Our target today is a sulfotransferase family protein from Thalassotalea, and our binder is a nanobody, numbered straight along the chain.

Target sequence: MANIVEQSLFYFRKPKTVLIHVGKCGGGTLQKTLSQDPRNIRFYSFHVEKPIYRAKDQYYILARDPISRSISAFNWRYKLVAETRQQAERFAGEYHVLCKYKTLNNIAECLYDENGAPNQKVMTEFDCIHHLKEDISFYLKEFLDKCPVEKIRGVLMQESLNTDMQRFFSLSSEEIGHDKHNSSPHDKRLTARARKNLVRYLEDDYHCLFKLHNMGLISDNAMFNIYQNAMVDTKADAYV

Starting nanobody: EVQLVESGGGLVQAGGSLRLSCVASGITLSKSLTAWYRQPPGNERDWVATIEEEDTTYADSVKGRFTVSRDNAKNTLYLQMNSLEPEDTATYYCWDIVKNIWGQGTLVTVSS

A model of the two together, with the target as the first chain:
């Protein structure tokens, strides 16, 4: 009964411009910039929940390089949960895992053993960390199976967010702020092992980004940079 | 153990064609995100094309001239290169993006 009523209410909602707000992809900056714009542009947002496709809606997607997103997610949660104790009990197991591993590098190195076998305990621990559990594929894997390309108005990449906001929303450079409030000085270094393990664990994120690129929604340059950041060679131990 | 082995490179005159092969073992190419890259002499690697399932994306410099295909029964990826120009001279690599496995490369030389 409740599901039928909820489905009916959802079906009859007016057409919306929808923002698929993938975590750690610049959503705070976008929302702050839009709040300062006199046109009062508003979205119906999916954040930390799977988006629902409706044929009458139009969609914008926030996205980011999967490695850079993961670094941002871990470091933000470490600051809030482990260092300041904000939200320490909000998500089961998160505080313990953050304190145990301290850096994304440390947990990523443990995702697979030296023979490449999955370490299921570590993978379960990785998924205790808010925004790491809700990766790009959490939002997009099922959504992209249903949503035709013409319903996606644009993809905003965190790496070019200012340019993308100007392109899609005609925002002036005065309205576009430089907002790095989620930036952390915490360790951003990934060893070759950690990078390789993380890219493998985040396989579905890369498949989602390829689909967006194939749809013409992510530029060749952005996708090239994603590929470059995923590469593991003799220089892969440098800071990201 | 995953291996990618490229072959089919050689010397060809401008305007000619070559087909490169990338044979995979230990991985199923039909379920992979796989790319062709090339490294011109003295330069960095350049992206050429990426394939997933039936979808392929191409760099602008090769669109319309190069075609990626896959033979699932042979677990082999192909790069058909047509209308070759001297600027296409490079060592060509296939790369499994997610597992980060590179082949050894195959040299293509296009003479004027």
């Amino acid at each position: 009964m409740a599901n039928i009523v909820e489905q009916s209410l959802f079906y009859f909602r007016k057409p919306k411009t929808v923002l698929i707000h993938v975590g750690k992809c610049g959503g705070g900056t976008l929302q702050k910039t839009l709040s300062q714009d006199p046109r009062n542009i508003r979205f119906y947002s999916f954040h930390v929940e799977k988006p629902i496709y409706r044929a009458k809606d139009q969609y914008y997607i926030l996205a980011r390089d999967p490695i850079s997103r993961s670094i941002s997610a871990f470091n933000w949660r470490y600051k809030l949960v482990a260092e300041t104790r904000q939200q320490a009990e909000r998500f089961a197991g998160e505080y313990h895992v953050l304190c145990k591993y301290k850096t994304l590098n440390n947990i990523a190195e443990c995702l697979y053993d030296e023979n490449g076998a999955p370490n299921q305990k570590v993978m379960t621990e990785f998924d205790c960390i808010h925004h790491l559990k809700e990766d790009i594929s959490f939002y997009l894997k099922e959504f992209l199976d249903k949503c035709p390309v013409e319903k996606i108005r644009g993809v905003l990449m965190q790496e070019s967010l200012n340019t993308d906001m100007q392109r899609f929303f005609s925002l002036s450079s005065e309205e576009i702020g430089h907002d790095k409030h989620n930036s952390s000085p915490h360790d951003k270094r990934l060893t070759a092992r950690a990078r390789k393990n993380l890219v493998r664990y985040l396989e579905d994120d890369y498949h989602c980004l390829f689909k967006l690129h194939n749809m013409g929604l992510i530029s060749d340059n952005a996708m090239f940079n994603i590929y470059q950041n995923a590469m593991v060679d003799t220089k892969a131990d440098a800071y990201v | 153990e995953v291996q990618l082995v490229e072959s089919g490179g050689g010397l060809v005159q401008a305007g000619g064609s070559l087909r490169l092969s990338c044979v995979a073992s230990g991985i199923t190419l039909s379920k992979s995100l796989t790319a062709w890259y090339r490294q011109p002499p003295g330069n960095e690697r350049d992206w050429v094309a990426t394939i997933e399932e039936e979808d392929t994306t191409y760099a602008d410099s090769v669109k319309g001239r190069f075609t990626v295909s896959r033979d699932n029964a042979k677990n082999t990826l192909y790069l058909q290169m047509n209308s070759l120009e001297p600027e296409d001279t490079a060592t060509y690599y296939c790369w499994d993006i997610v597992k980060n496995i590179w082949g050894q490369g195959t040299l293509v030389t296009v003479s004027s």

Every structure and every verdict on binding in this talk comes out of a computation; none has been measured at the bench.

The first variant carries K31L, in CDR1. In the starting design, K31 sits at the edge of the interface, just brushing the target's E203 and H207. The swap trades a long, positively charged side chain for a greasy one of middling size. It is expected to hurt binding badly, so the starting design remains the current lead. The model can't settle on a trustworthy placement for this variant, so there are no new contacts to read. Losing a positive charge close to the acidic E203 may be part of the story, but contacts this slight don't really explain so large a drop.

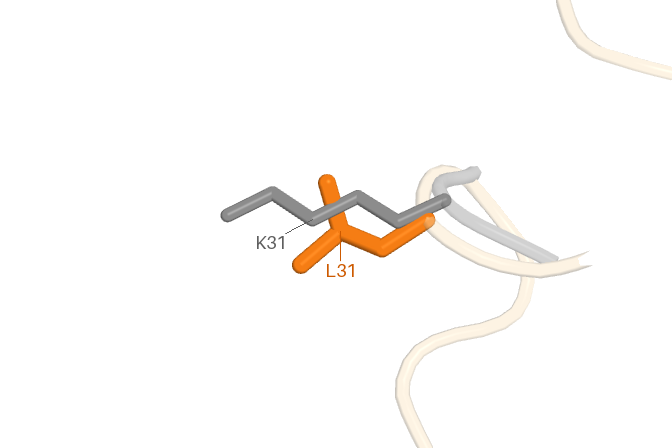
K31L, with the old side chain in gray and the new one in orange, laid onto the earlier design's pose; no target residue is close enough to be drawn in blue. Throughout, dashed lines are the polar contacts of just the one model drawn; the text follows the consensus of the predictions, so the two can differ.

We move to CDR3 and the swap V98D. V98 rests against the target's R200 and E203, a basic and an acidic residue on a helical stretch. Aspartate is similar in size to valine but carries a negative charge. The variant is a far poorer predicted binder, and the lead doesn't change. Again the model offers no reliable pose. The likely trouble is that the swap gives up a nonpolar contact and brings an acid towards E203, and having R200 nearby doesn't appear to make up for it.

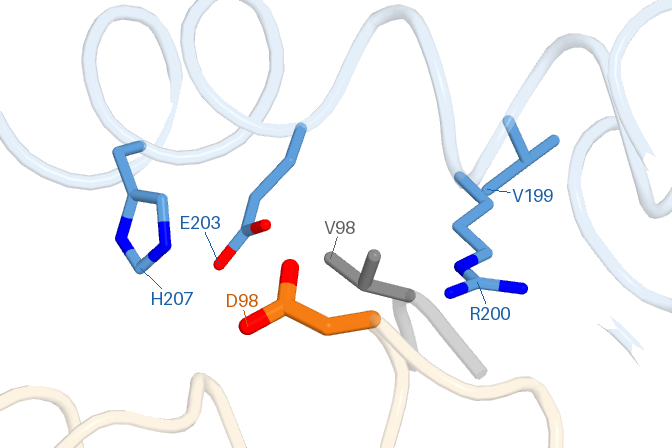
V98D, laid onto the earlier design's pose, with the target's V199, R200, E203 and H207.

Back in CDR1, the third variant has L33F. L33 is a buried sort of contact, nestled against two aromatic residues of the target, Y206 and F210. Phenylalanine keeps the nonpolar character and adds an aromatic ring. Predicted affinity decreases sharply, and the starting design stays in front. No dependable pose comes back here either. Since both side chains are nonpolar, size is the natural suspect: the larger ring may not fit in the space that leucine fills.

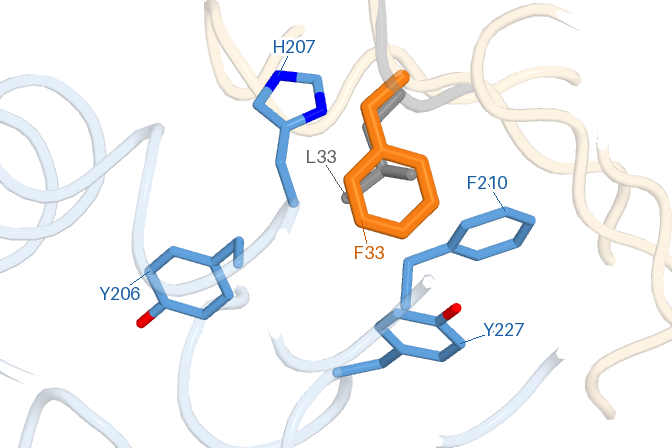
L33F, laid onto the earlier design's pose, with the target's Y206, H207, F210 and Y227.

In CDR2 we have T50K. T50 does two jobs: it packs against F210 and Y227 of the target, and it hydrogen-bonds to Y227. Lysine is much longer and brings a positive charge. This swap is expected to hurt a great deal, and the lead is unchanged. The model has no confidence in where the variant docks, so we can't say which contacts survive. A plausible reading is that a long, charged chain is a poor guest between two aromatic residues, where a small threonine sits comfortably.

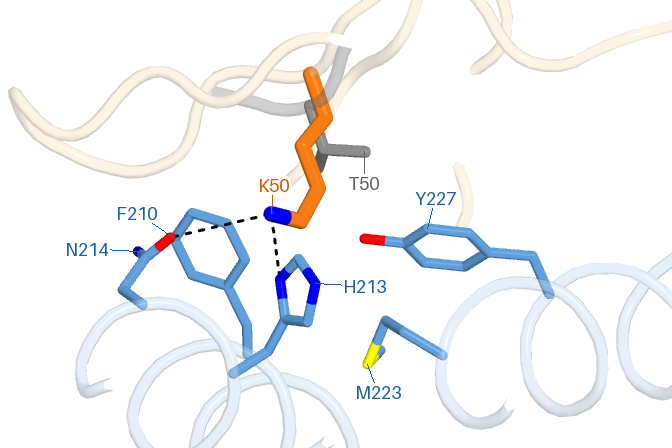
T50K, with the target's F210, H213, N214, M223 and Y227.

Still in CDR2, the swap is Y58E. Y58 is peripheral, only grazing the target's D220. Glutamate replaces a large aromatic side chain with an acidic one. The variant comes out as a much poorer predicted binder, and we keep the starting design. This time there is a pose to look at. E58 still only grazes D220, while its neighbor T57 picks up a hydrogen bond to N214 and loses its packing on F210. The simplest inference is charge: an acid now sits near the target's own acid, and the binder's D60 is already close to D220.

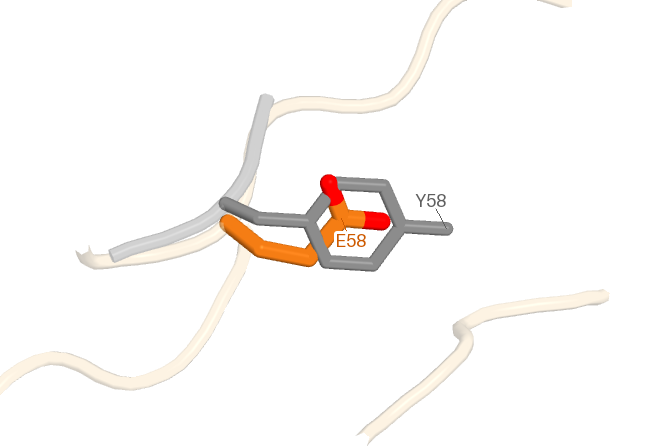
Y58E; no target residue is close enough to be drawn.

Now a big residue in CDR3, with the swap W95V. W95 lays its broad aromatic surface against the target's Y227 and M231. Valine is nonpolar too, but far smaller. Predicted affinity falls steeply, and the current lead holds its place. The pose is too uncertain to interpret. Valine probably can't cover the area that tryptophan does, which would leave Y227 and M231 poorly packed.

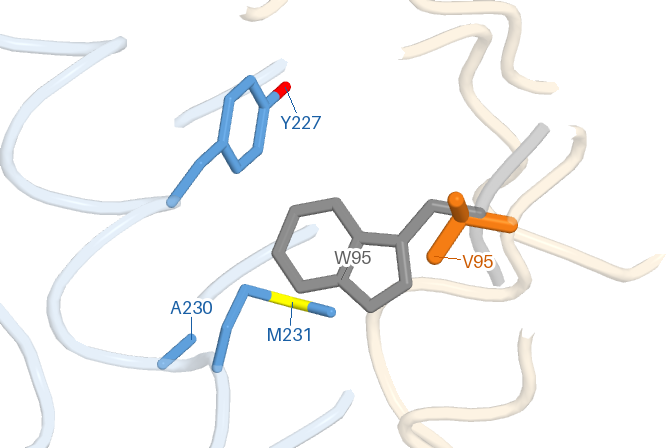
W95V, with the target's Y227, A230 and M231.

The seventh variant takes us to the CDR2 loop with D55L. D55 packs against F210 and N214 of the target, so a charged side chain is lying beside an aromatic ring. Leucine is about the same length, with no charge. This one is a better predicted binder, and D55L becomes the current lead. L55 touches the same two residues, F210 and N214. Around it, the backbone of T56 and the T57 residue each gain a hydrogen bond to N214, while T57 gives up its packing on F210. The likely reason is that a nonpolar side chain suits F210 better than a charged one does.

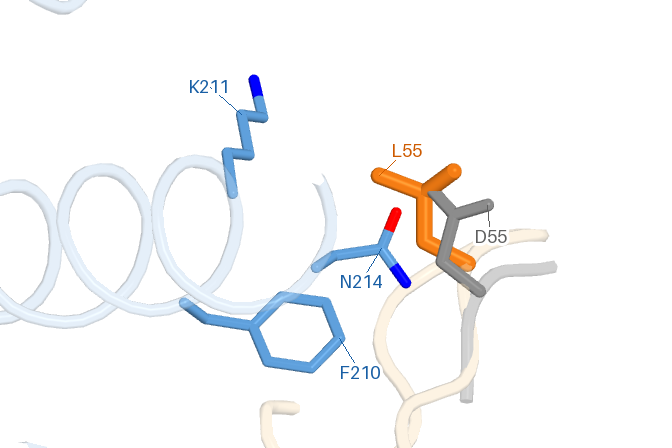
D55L, with the target's F210, K211 and N214.

With L55 in place, we come back to position 98 and the swap V98F. V98 still lies against R200 and E203. Phenylalanine is nonpolar like valine, but much bulkier. The variant is expected to bind less well, a plain loss rather than a collapse, and D55L stays the lead. What's instructive is that the contact list gets longer. F98 reaches E203, Y206 and H207, though it lets go of R200; L33 now also touches Y227, and I97 touches V199 and Y206. More contacts, then, but a poorer prediction. Perhaps the ring is large enough to push its neighbors into less favorable positions, though the contacts alone don't prove it.

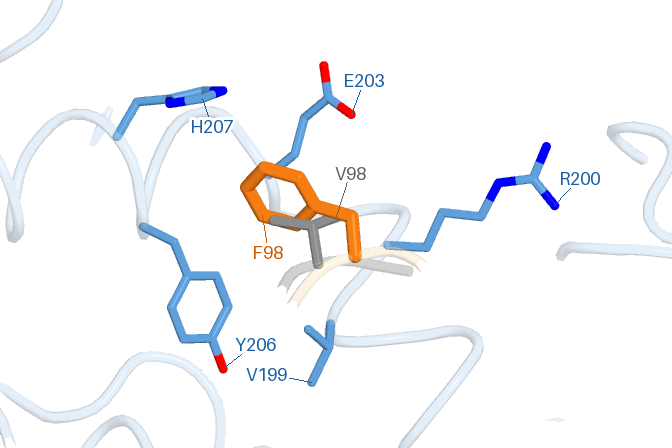
V98F, with the target's V199, R200, E203, Y206 and H207.

The same position gets a smaller change in V98I. The old residue is again the valine on R200 and E203, and isoleucine adds just one carbon to it. Predicted affinity increases, and this variant, carrying both D55L and V98I, is the new current lead. I98 keeps R200 and E203 and adds Y206. Over in CDR2, T57 regains its packing on F210 and loses its hydrogen bond to N214. A little more nonpolar surface against Y206 is the probable benefit.

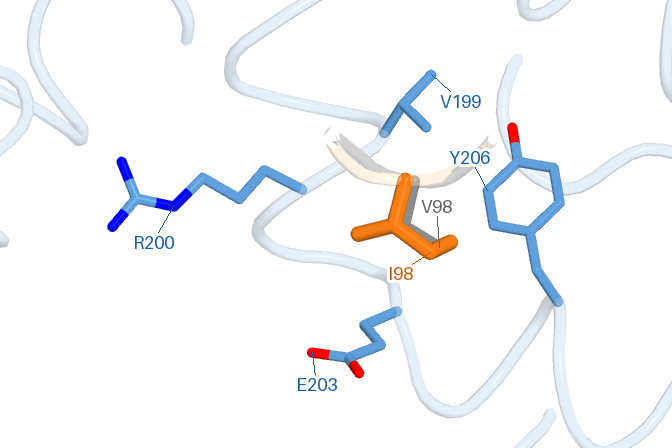
V98I, with the target's V199, R200, E203 and Y206.

At the end of CDR2 we find A59T. A59 barely meets the target, with only D220 in its neighborhood. Threonine is slightly larger and adds a hydroxyl group. Predicted affinity stays about level, so the swap isn't carried forward. T59 has the same faint contact with D220 that A59 had. With so little interface at this position, a small and uncharged change has little to act on.

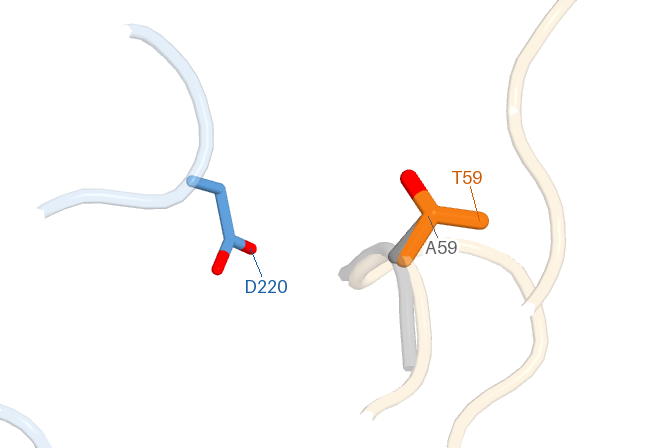
A59T, with the target's D220.

Late in CDR3 comes N100A. N100 packs against V232, in a target loop. Alanine cuts the polar side chain back to a single methyl group. The variant is predicted to be far weaker, and the lead with L55 and I98 stands. A100 has only faint contact with V232 and K196. The changes also spread to CDR2: T50 loses its hydrogen bond to Y227, and T57 gains one to N214 but loses its packing on both F210 and N214. Alanine is probably too small to hold the loop contact, and the losses at a distance suggest that the whole binder sits a little differently.

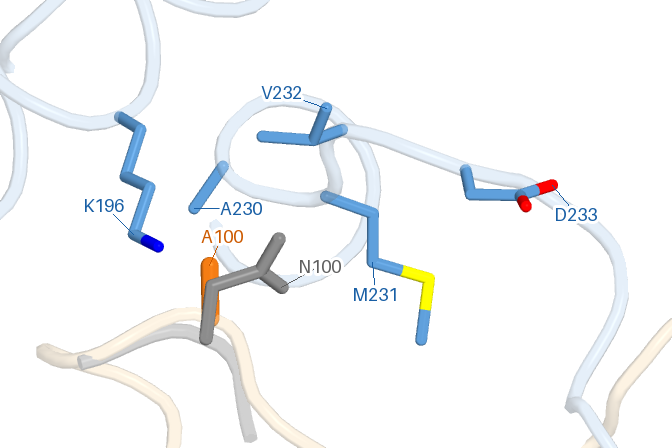
N100A, with the target's K196, A230, M231, V232 and D233.

Next in CDR2 is E52Y. E52 hydrogen-bonds to the target's H207 and also packs on H207 and F210. Tyrosine exchanges the negative charge for a large aromatic ring that still carries a polar group. It is a better predicted binder, and it joins the lead, which now carries L55, I98 and Y52. Y52 keeps the hydrogen bond to H207 and the packing on H207 and F210, and it extends to K211. The gain plausibly comes from that broader aromatic surface.

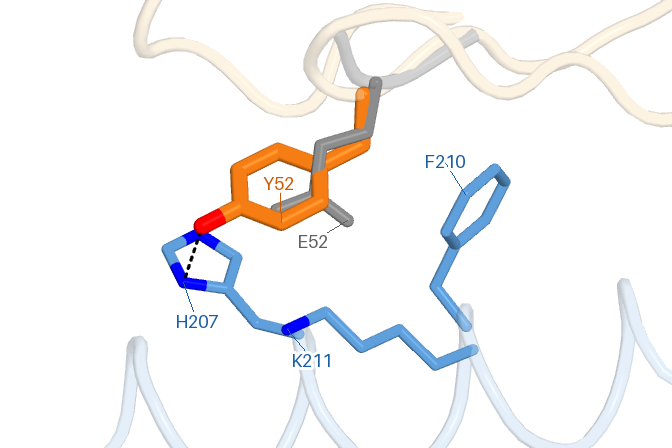
E52Y, with the target's H207, F210 and K211.

Staying at position 52, we look at Y52N. The tyrosine has the contacts we have just seen: H207, F210 and K211. Asparagine is much smaller, polar and uncharged. The prediction hardly moves, so the two are close to equivalent and Y52 is retained. N52 keeps the hydrogen bond to H207 and the packing on H207 and F210. It lets go of K211, but L55 now packs there instead. That handover may be why the smaller side chain gets by.

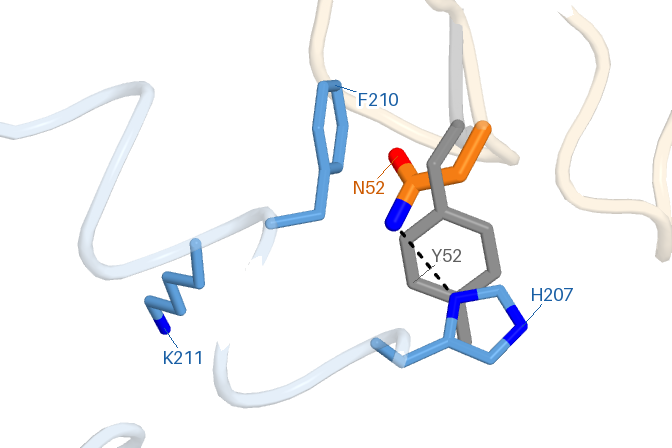
Y52N, with the target's H207, F210 and K211.

In the middle of CDR3 is I97F. I97 packs on the target's Y227. Phenylalanine is larger and aromatic. The swap is expected to be strongly damaging, and the current lead is untouched. F97 actually touches more of the target: V199, Y206, Y227 and A230. Meanwhile Y52 loses K211 and I98 loses Y206. As with the phenylalanine at 98, extra bulk seems to buy local contacts at its neighbors' expense.

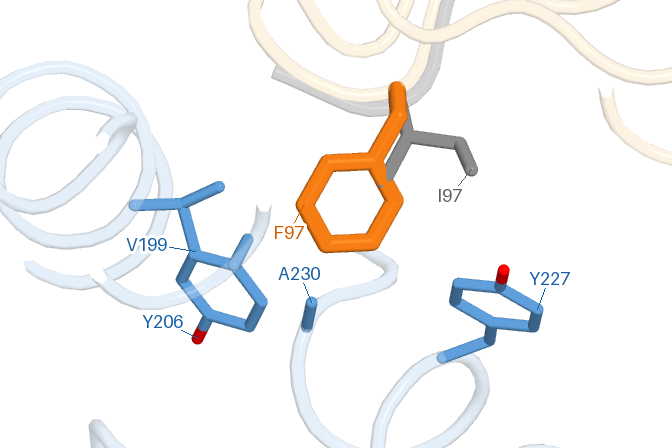
I97F, with the target's V199, Y206, Y227 and A230.

Our last variant is Y52T, at the position where tyrosine holds H207, F210 and K211. Threonine is small, with a hydroxyl group on a short side chain. Predicted affinity drops severely, and Y52 stays. T52 packs on F210 alone; the hydrogen bond to H207 is gone, as is the packing on H207 and K211. Threonine is probably too short to keep hold of H207, which asparagine still manages to do.

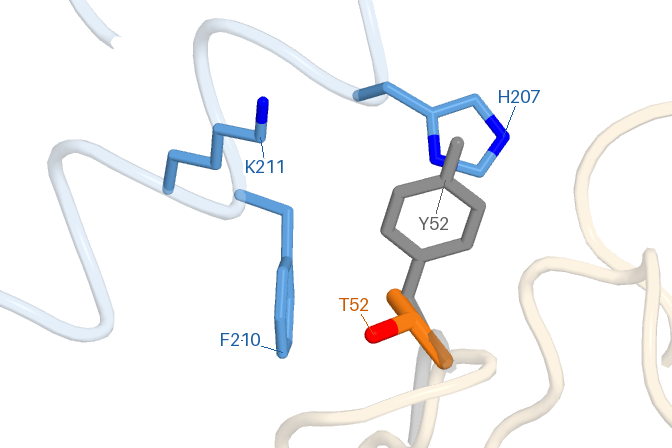
Y52T, with the target's H207, F210 and K211.

So the best design overall is the one carrying D55L, V98I and E52Y, and it is predicted to bind far better than the starting nanobody.

Final nanobody: EVQLVESGGGLVQAGGSLRLSCVASGITLSKSLTAWYRQPPGNERDWVATIYEELTTYADSVKGRFTVSRDNAKNTLYLQMNSLEPEDTATYYCWDIIKNIWGQGTLVTVSS

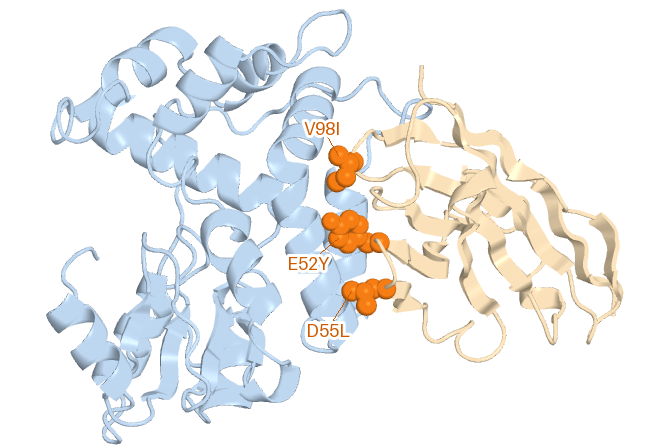
The whole final complex, with the target in pale blue, the binder in pale orange, and the side chains that differ from the start as orange spheres.

What does this target want from a binder? The predictions favor a mostly nonpolar and aromatic surface, centered on the target's Y206, H207, F210 and Y227, with a few well-placed polar contacts.

In CDR2, position 55 favors leucine over aspartate beside F210. Position 52 favors a side chain that can both hydrogen-bond to H207 and pack on it: tyrosine and asparagine come out about even, and threonine falls far behind. Glutamate makes those contacts too, yet ranks below tyrosine, so the hydrogen bond isn't the whole answer. Position 50 favors a small threonine over a long, charged lysine.

In CDR3, position 98 wants a nonpolar side chain of medium size: isoleucine is predicted better than valine, phenylalanine worse, and aspartate far worse. Isoleucine at 97, tryptophan at 95 and asparagine at 100 each outperform the one alternative tried. In CDR1, the same holds for leucine at 33 and, for less obvious reasons, lysine at 31.

As for what to avoid, be wary of new acids near E203 or D220, of phenylalanine where a branched aliphatic residue already fits, and of trimming W95 or N100. And don't judge a swap by counting its contacts: both phenylalanines in CDR3 gain them and are still predicted to bind worse.